A loop-borne phenylalanine stood out at this site on a PilZ domain-containing protein from unclassified Acidobacteriota, offering an aromatic ring amid largely polar surroundings.

Target sequence: MHNSEGRFIRSGFHRASRYPFAASIELTDVQSDRLLSARTTNLGLFGCYVHTTGPFPAGTKVSLRITHGGTSVAALGKVAHCNQNSGMGIAFTSIEPLSKAILEKWLASLRTG

Starting minibinder, 76 residues: QEEEEDGELTLEEERIMMRLMERLQEFIETPSERIMREAIRIARRHRRVRREFLYHLRINDSKAAREMLRRLRRAA

Predicted structure:
Amino acid sequence: MHNSEGRFIRSGFHRASRYPFAASIELTDVQSDRLLSARTTNLGLFGCYVHTTGPFPAGTKVSLRITHGGTSVAALGKVAHCNQNSGMGIAFTSIEPLSKAILEKWLASLRTG
Amino acid sequence: QEEEEDGELTLEEERIMMRLMERLQEFIETPSERIMREAIRIARRHRRVRREFLYHLRINDSKAAREMLRRLRRAA
Repeated sequence: MHNSEGRFIRSGFHRASRYPFAASIELTDVQSDRLLSARTTNLGLFGCYVHTTGPFPAGTKVSLRITHGGTSVAALGKVAHCNQNSGMGIAFTSIEPLSKAILEKWLASLRTG
Repeated sequence: QEEEEDGELTLEEERIMMRLMERLQEFIETPSERIMREAIRIARRHRRVRREFLYHLRINDSKAAREMLRRLRRAA
């Protein structure tokens, strides 16, 4: 079940890998234009978790930008779940090709590092 | 009761999942039976990826995502 290579194992609804990843993220609720600046706590190919005490409600459509090491990933997403005391999980719904390439590079570095 | 392997998707499975996400994006932009059938074909070949993709379709919940979810469940 768990493997000994130290890979991050998460419980929950989805099986895609997530890696500890602290980076700046800006999210905009696309319907209200409310902006939230926060930090991620983990990242995967199909989503991330955002630490905040003011999460958007589950179902909120967001536009987001994650910045790490001088490059940025932009994506559209939706809040999959939230917890007032910890933050919110984001499922990516659309990623431009250039952002996808950057995301894949970040994740490859996290797998080896 | 399913004896299917639990755990994280492999790197290859995540790449296949990305192909499905691309088909969803294409379907949202330009619905077509060709794109739908390609998504079905990929999902049938990769059971663990299909499960993860269905979860993502449920979260997405756009008209296109709901249609793709319906079709993938029927094709299972």

That ring was the target's F46. The binder's first helix lay against it and reached the target's K100 and R111. The binder's acidic N-terminal loop followed the target loop around R15 and S17, while its third helix ran from that loop to the strands bearing the target's K78, A80 and T93.

All structures and binding effects here were computed, and however credible they look, none was measured. Each candidate was made by swapping residues in the incumbent, the best binder up to that point.

## Candidate 1

E8D, E52Y and N60P came together. The binder's E8 had hydrogen-bonded to target S17 and touched I9, E52 had bonded to the backbone of target R15 and A16, and N60 had met target K78 and T93.

Predicted binding was far weaker, and no reliable pose emerged. A shorter acid, a bulky ring and a helix-breaking proline could each have disturbed a hydrogen bond, so blame could not be assigned.

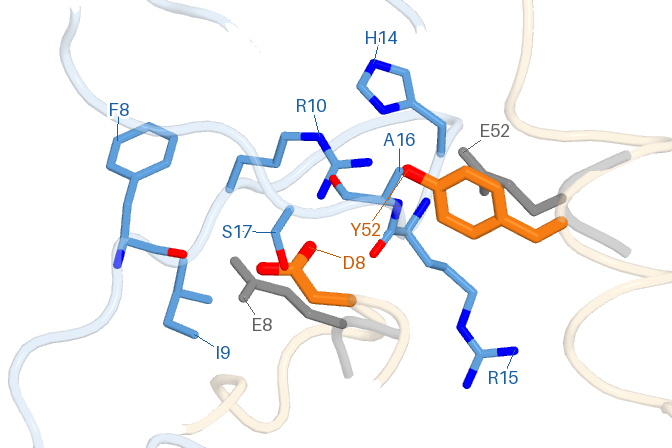
E52Y and E8D overlaid on the earlier pose near target H14, R15, A16 and S17, with old side chains gray, new ones orange and target residues blue. These views use one predicted model apiece and draw its polar contacts as dashes; a bond that most other predictions lack is treated as absent in the text.

## Candidate 2

E4G removed a side chain from the binder's N-terminal loop, where E4 had only grazed target R15.

The swap was predicted to boost binding, and it entered the incumbent. G4 made no lasting contact, and the binder lost its touches from E52 to target H14 and from Y55 to target F13. The contacts did not explain the gain, though glycine may have let the loop settle more easily.

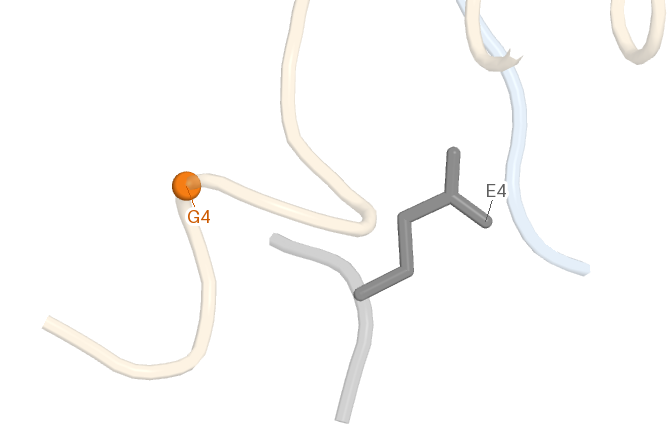
E4G, with the old binder overlaid on the new pose and no target residue near enough to draw.

## Candidate 3

M18S, R44K and N60H changed each of the binder's helices. M18 had rested against target L45, F46 and K100, R44 had no regular partner, and N60 had bonded through its backbone to target K78.

This candidate scored above the incumbent, and all three swaps were kept. S18 still touched target F46 and hydrogen-bonded to K100, whose amine suits a hydroxyl partner. H60 kept the backbone bond and leaned on target T93, K44 stayed clear of the interface, and the touches lost with E4G returned. Either S18 or H60 could plausibly have helped, but neither was tested alone.

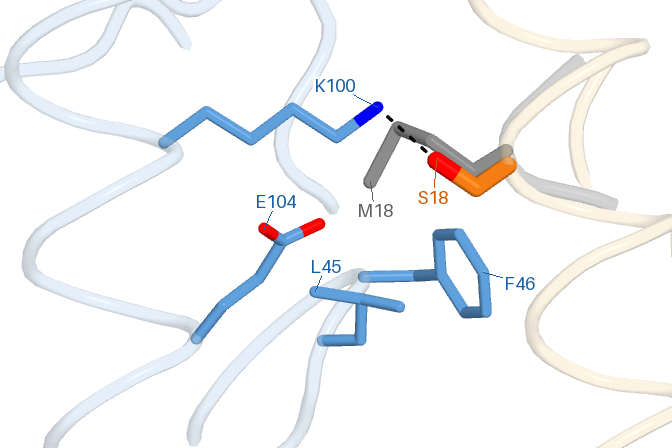
M18S beside target L45, F46, K100 and E104.

## Candidate 4

M17I placed a branched side chain in the binder's first helix, where methionine had lain against target F46.

The swap was predicted to be tolerated, with no clear gain, so M17 stayed. I17 still met the ring. Nearby, the binder's H56 gained contact with F46 while M21 lost it, and E52 lost its bond to target R15. Either hydrophobic shape apparently served, with the surrounding changes roughly cancelling.

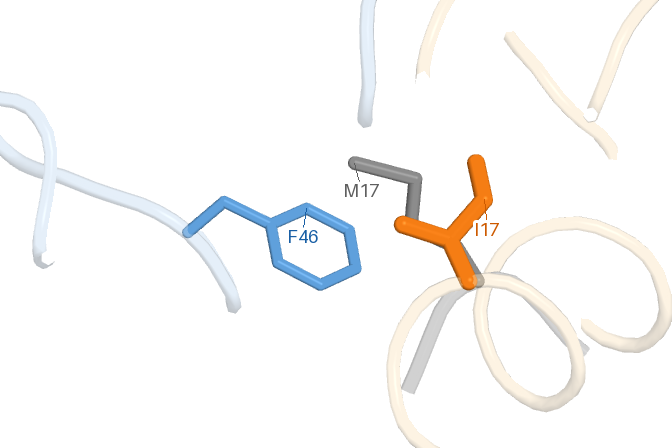
M17I next to target F46.

## Candidate 5

E8A and Q25H replaced two hydrogen-bonding binder residues: E8 had been paired with target S17, and Q25 with target S94.

Together they were predicted to diminish binding sharply. A8 touched S17 but could not bond to it, H25 bonded to the backbone of target T93 instead, and the salt bridge from binder E22 to target K100 disappeared. Losing the acid beside an arginine-rich target loop was a plausible cause, although histidine may have contributed.

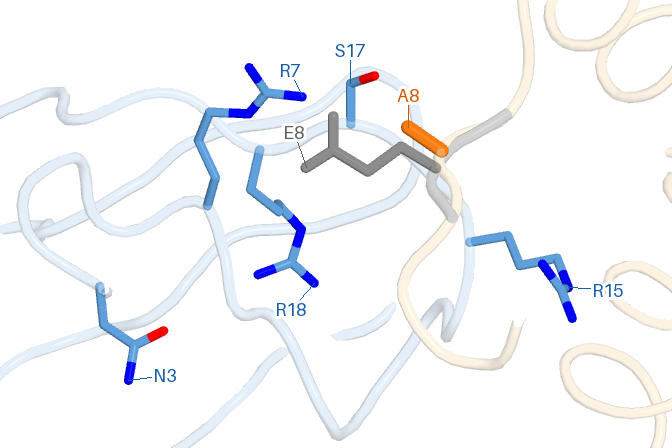
E8A among target R7, R15, S17 and R18.

## Candidate 6

M21I and Q25N sat a turn apart on the binder's first helix. M21 had touched target F46, and Q25 had hydrogen-bonded to target S94.

The pair was predicted to be advantageous and was carried forward. I21 stayed against F46, and N25 bonded to the backbone of target T93. The binder gave up the E22 salt bridge, a bond from E14 to target S17 and a touch from H56 to target A91. Shorter, less flexible side chains may have fitted more snugly. H25 had reached the same backbone in candidate 5, so that bond alone did not guarantee a gain.

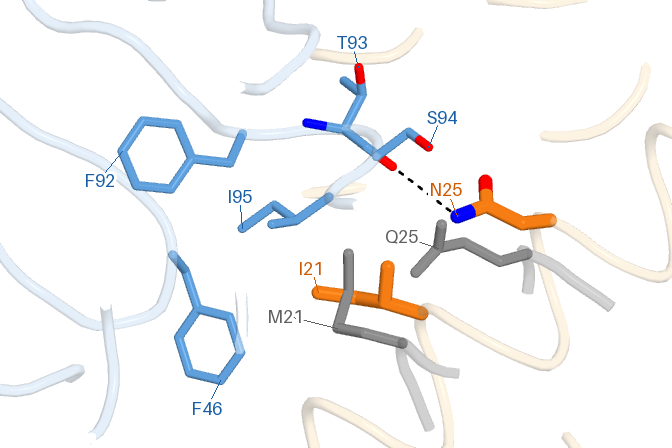
Q25N and M21I with target F46, T93 and S94.

## Candidate 7

E14V put a small hydrophobic residue near the start of the binder's first helix. E14 had bonded to the backbone of target S17, touched F46 and formed a salt bridge with R111.

Predicted binding fell far below the incumbent's, and the complex could not be modelled with confidence. Valine has neither the reach nor the carboxylate to link those parts of the target, which probably explained the loss.

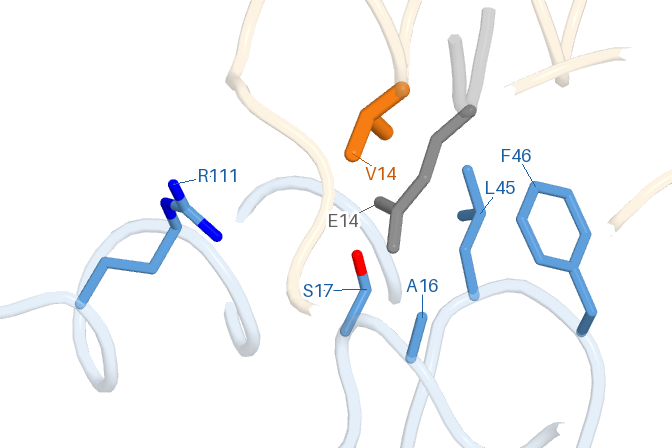
E14V amid target S17, F46 and R111.

## Candidate 8

F27Y and H56F altered two rings on the binder. F27 had no consistent target contact, while H56 had rested on target T93.

The candidate scored level with the incumbent and was not adopted. Y27 remained outside the interface, and F56 met T93 as histidine had. That contact seemed to need no polar ring atoms.

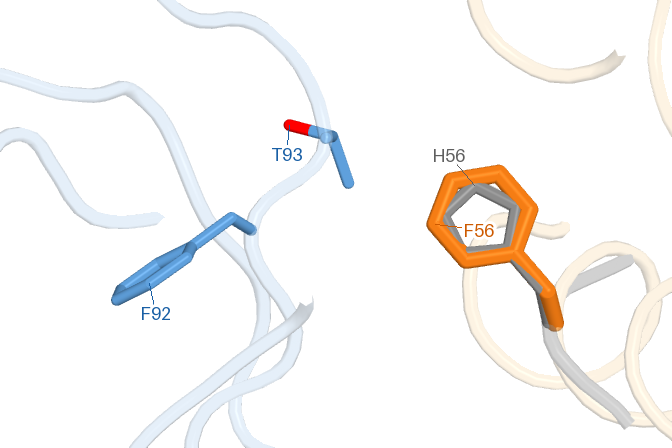
H56F beside target F92 and T93.

## Candidate 9

D6N turned an acid into an amide of similar size in the binder's N-terminal loop, where D6 had only brushed target R15.

The swap was predicted to be severely damaging, leaving no dependable pose. So slight a contact did not account for this. The negative charge may have attracted the target's basic loop from a distance, or helped to shape the binder's own loop.

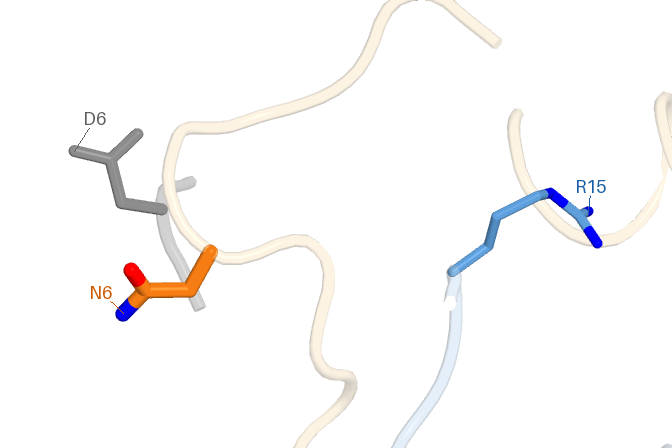
D6N near target R15.

## Candidate 10

H56F returned, this time with A43G in the binder's second helix. H56 had touched target T93, and A43 had no settled partner.

Predicted binding was essentially unchanged, and the incumbent stood. F56 reached target F13 as well as T93, while G43 stayed uninvolved. The binder's Y55 gained a bond to the backbone of target G12, but E14 lost its salt bridge to target R111. These changes may have offset each other.

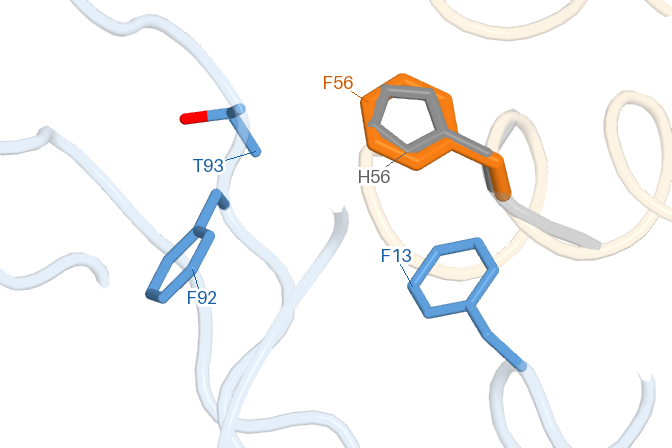
H56F with target F13, F92 and T93.

## Candidate 11

L11V, E14N and Y55F were combined. The binder's L11 had lain against target R111, E14 had linked target S17, F46 and R111, and Y55 had touched target F13.

The result scored far below the incumbent, with no trustworthy pose. Given E14V, replacing the glutamate was the leading suspect, since asparagine is also shorter and uncharged. The other two swaps could not be judged separately.

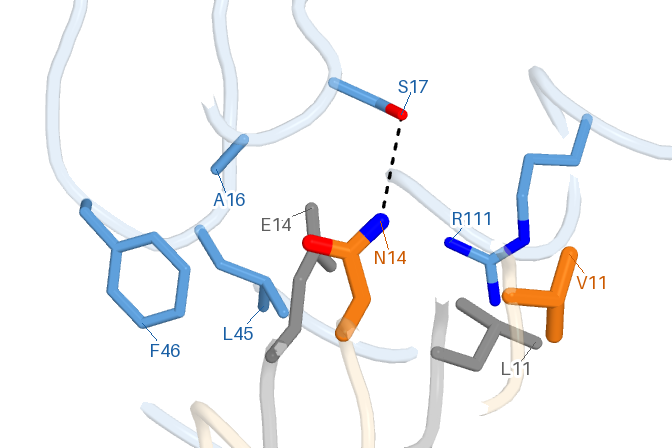
E14N and L11V around target S17, F46 and R111.

## Candidate 12

E52N shortened and neutralized a residue in the binder's third helix that had touched target R15 and bonded to its backbone.

This was predicted to diminish binding. N52 nevertheless kept both interactions and also touched target H14. The likely cost was charge: the binder's R48 and R51 both sat close to target R15, and E52 may have eased that repulsion.

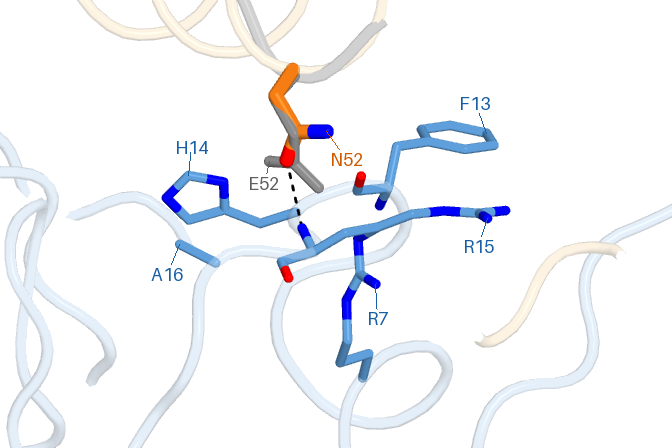
E52N against target H14, R15 and A16.

## Candidate 13

D6E, I21N and E52W arrived together. The binder's D6 had skimmed target R15, I21 had met target F46, and E52 had bonded to the R15 backbone.

Predicted binding was much weaker, and no convincing pose was found. Asparagine would be a poor partner for the F46 ring, and tryptophan brought bulk without charge to R15. Either seemed a likelier cause than D6E, which preserved its acid.

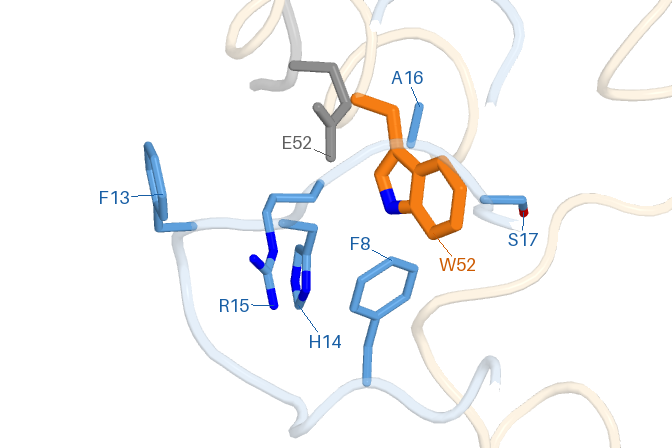
E52W near target F13, H14, R15 and A16.

## Candidate 14

L11V was joined by R48Q and E52R. The binder's L11 had touched target R111, R48 had sat near the like charge of target R15, and E52 had bonded to that residue's backbone.

The set was predicted to be highly damaging. The binder shifted, leaving V11 hardly touching R111, Q48 without a partner and R52 just grazing target F46. Bonds from binder L9 and E14 to the backbone of target R15 and S17 were lost. Reversing the charge at position 52 probably outweighed any relief from removing R48.

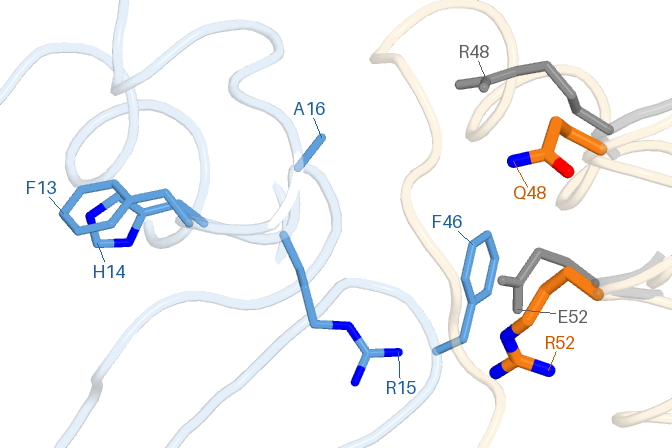
E52R and R48Q with target H14, R15 and F46.

## Candidate 15

G4E restored the binder's original glutamate, alongside H60L. G4 had no regular contact, while H60 had touched target T93 and bonded through its backbone to K78.

This candidate scored well below the incumbent and yielded no credible pose. Undoing E4G presumably cost something, and leucine may have suited the polar patch poorly. Their shares remained unclear.

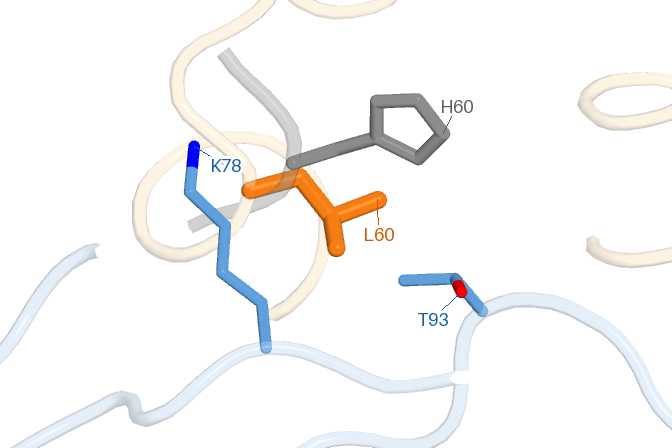
H60L beside target K78 and T93.

## Candidate 16

D6E was paired with M17L. The binder's D6 had been at the fringe of target R15, and M17 had rested against target F46.

The pair was predicted to be tolerated but brought no advantage, so neither swap was kept. E6 bonded to R15 through its own backbone, and L17 touched both target F13 and F46. Set against D6N, this suggested that charge mattered more than length at position 6.

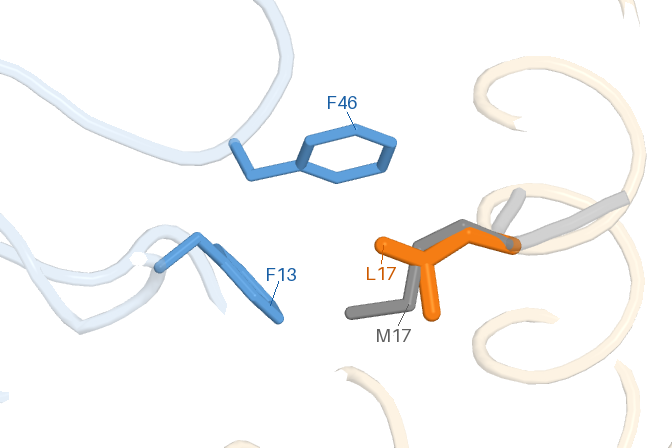
M17L with target F13 and F46.

## Candidate 17

D6N, L11I and N25D were tried together. The binder's D6 had grazed target R15, L11 had touched target R111, and N25 had bonded to the backbone of target T93.

Predicted binding was far weaker, and the pose was too uncertain to interpret. D6N had done as much alone, so little could be learned about its companions.

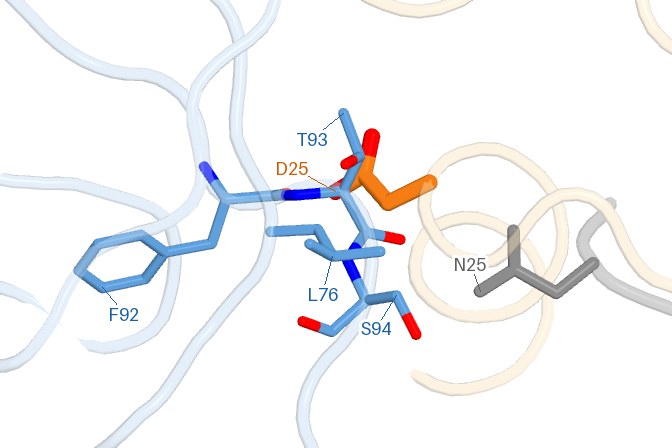
N25D overlaid on the earlier pose near target F92, T93 and S94.

## Candidate 18

N25D was then made alone, replacing the binder amide that had bonded to the backbone of target T93.

It was predicted to diminish binding drastically, again without a reliable pose. If N25 donated its hydrogen bond to a backbone carbonyl, aspartate could not do the same and would set a negative charge against that oxygen.

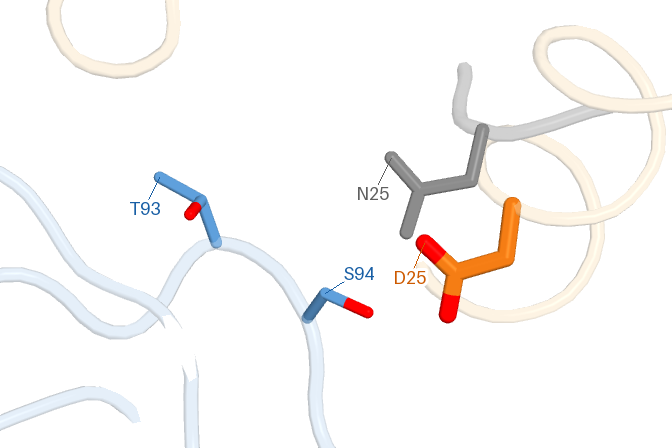
N25D beside target T93 and S94.

## What the predictions favored

Candidate 6 was the best overall, carrying E4G, M18S, M21I, Q25N, R44K and N60H. It scored far above the starting design, and its modelled interface was confident.

Final sequence: QEEGEDGELTLEEERIMSRLIERLNEFIETPSERIMREAIRIAKRHRRVRREFLYHLRIHDSKAAREMLRRLRRAA

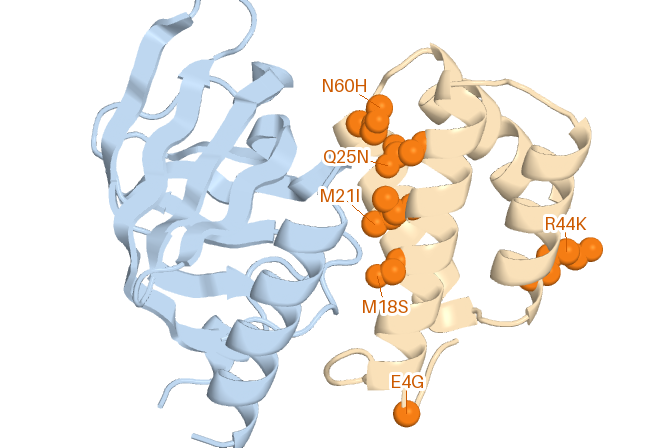
The final complex, with the target pale blue, the binder pale orange and side chains that differ from the start shown as orange spheres.

Around the target's R15, S17 and R111, the predictions favored acidic binder residues. The evidence was clearest for E14, E52 and an acid at position 6, each supported by a single swap, and less direct for E8. Backbone bonds from the binder's E5, G7 and L9 also held R15. More acid was not always favored, since glycine scored above glutamate at position 4.

The target's F46 was best served by hydrophobic side chains: methionine, isoleucine or leucine at binder position 17, and isoleucine at 21. Near target T93, the predictions favored a neutral hydrogen-bond donor, N25, and accepted histidine or phenylalanine at 56. The binder's S18 against target K100 and H60 against K78 and T93 belonged to an improved design, though neither earned separate credit.

The changes to avoid, by these predictions, were neutralizing binder positions 6, 14 or 52 and placing aspartate at 25. Bulky or positive residues at 52, a polar residue at 21, and proline or leucine at 60 also looked risky, though they appeared only alongside other swaps.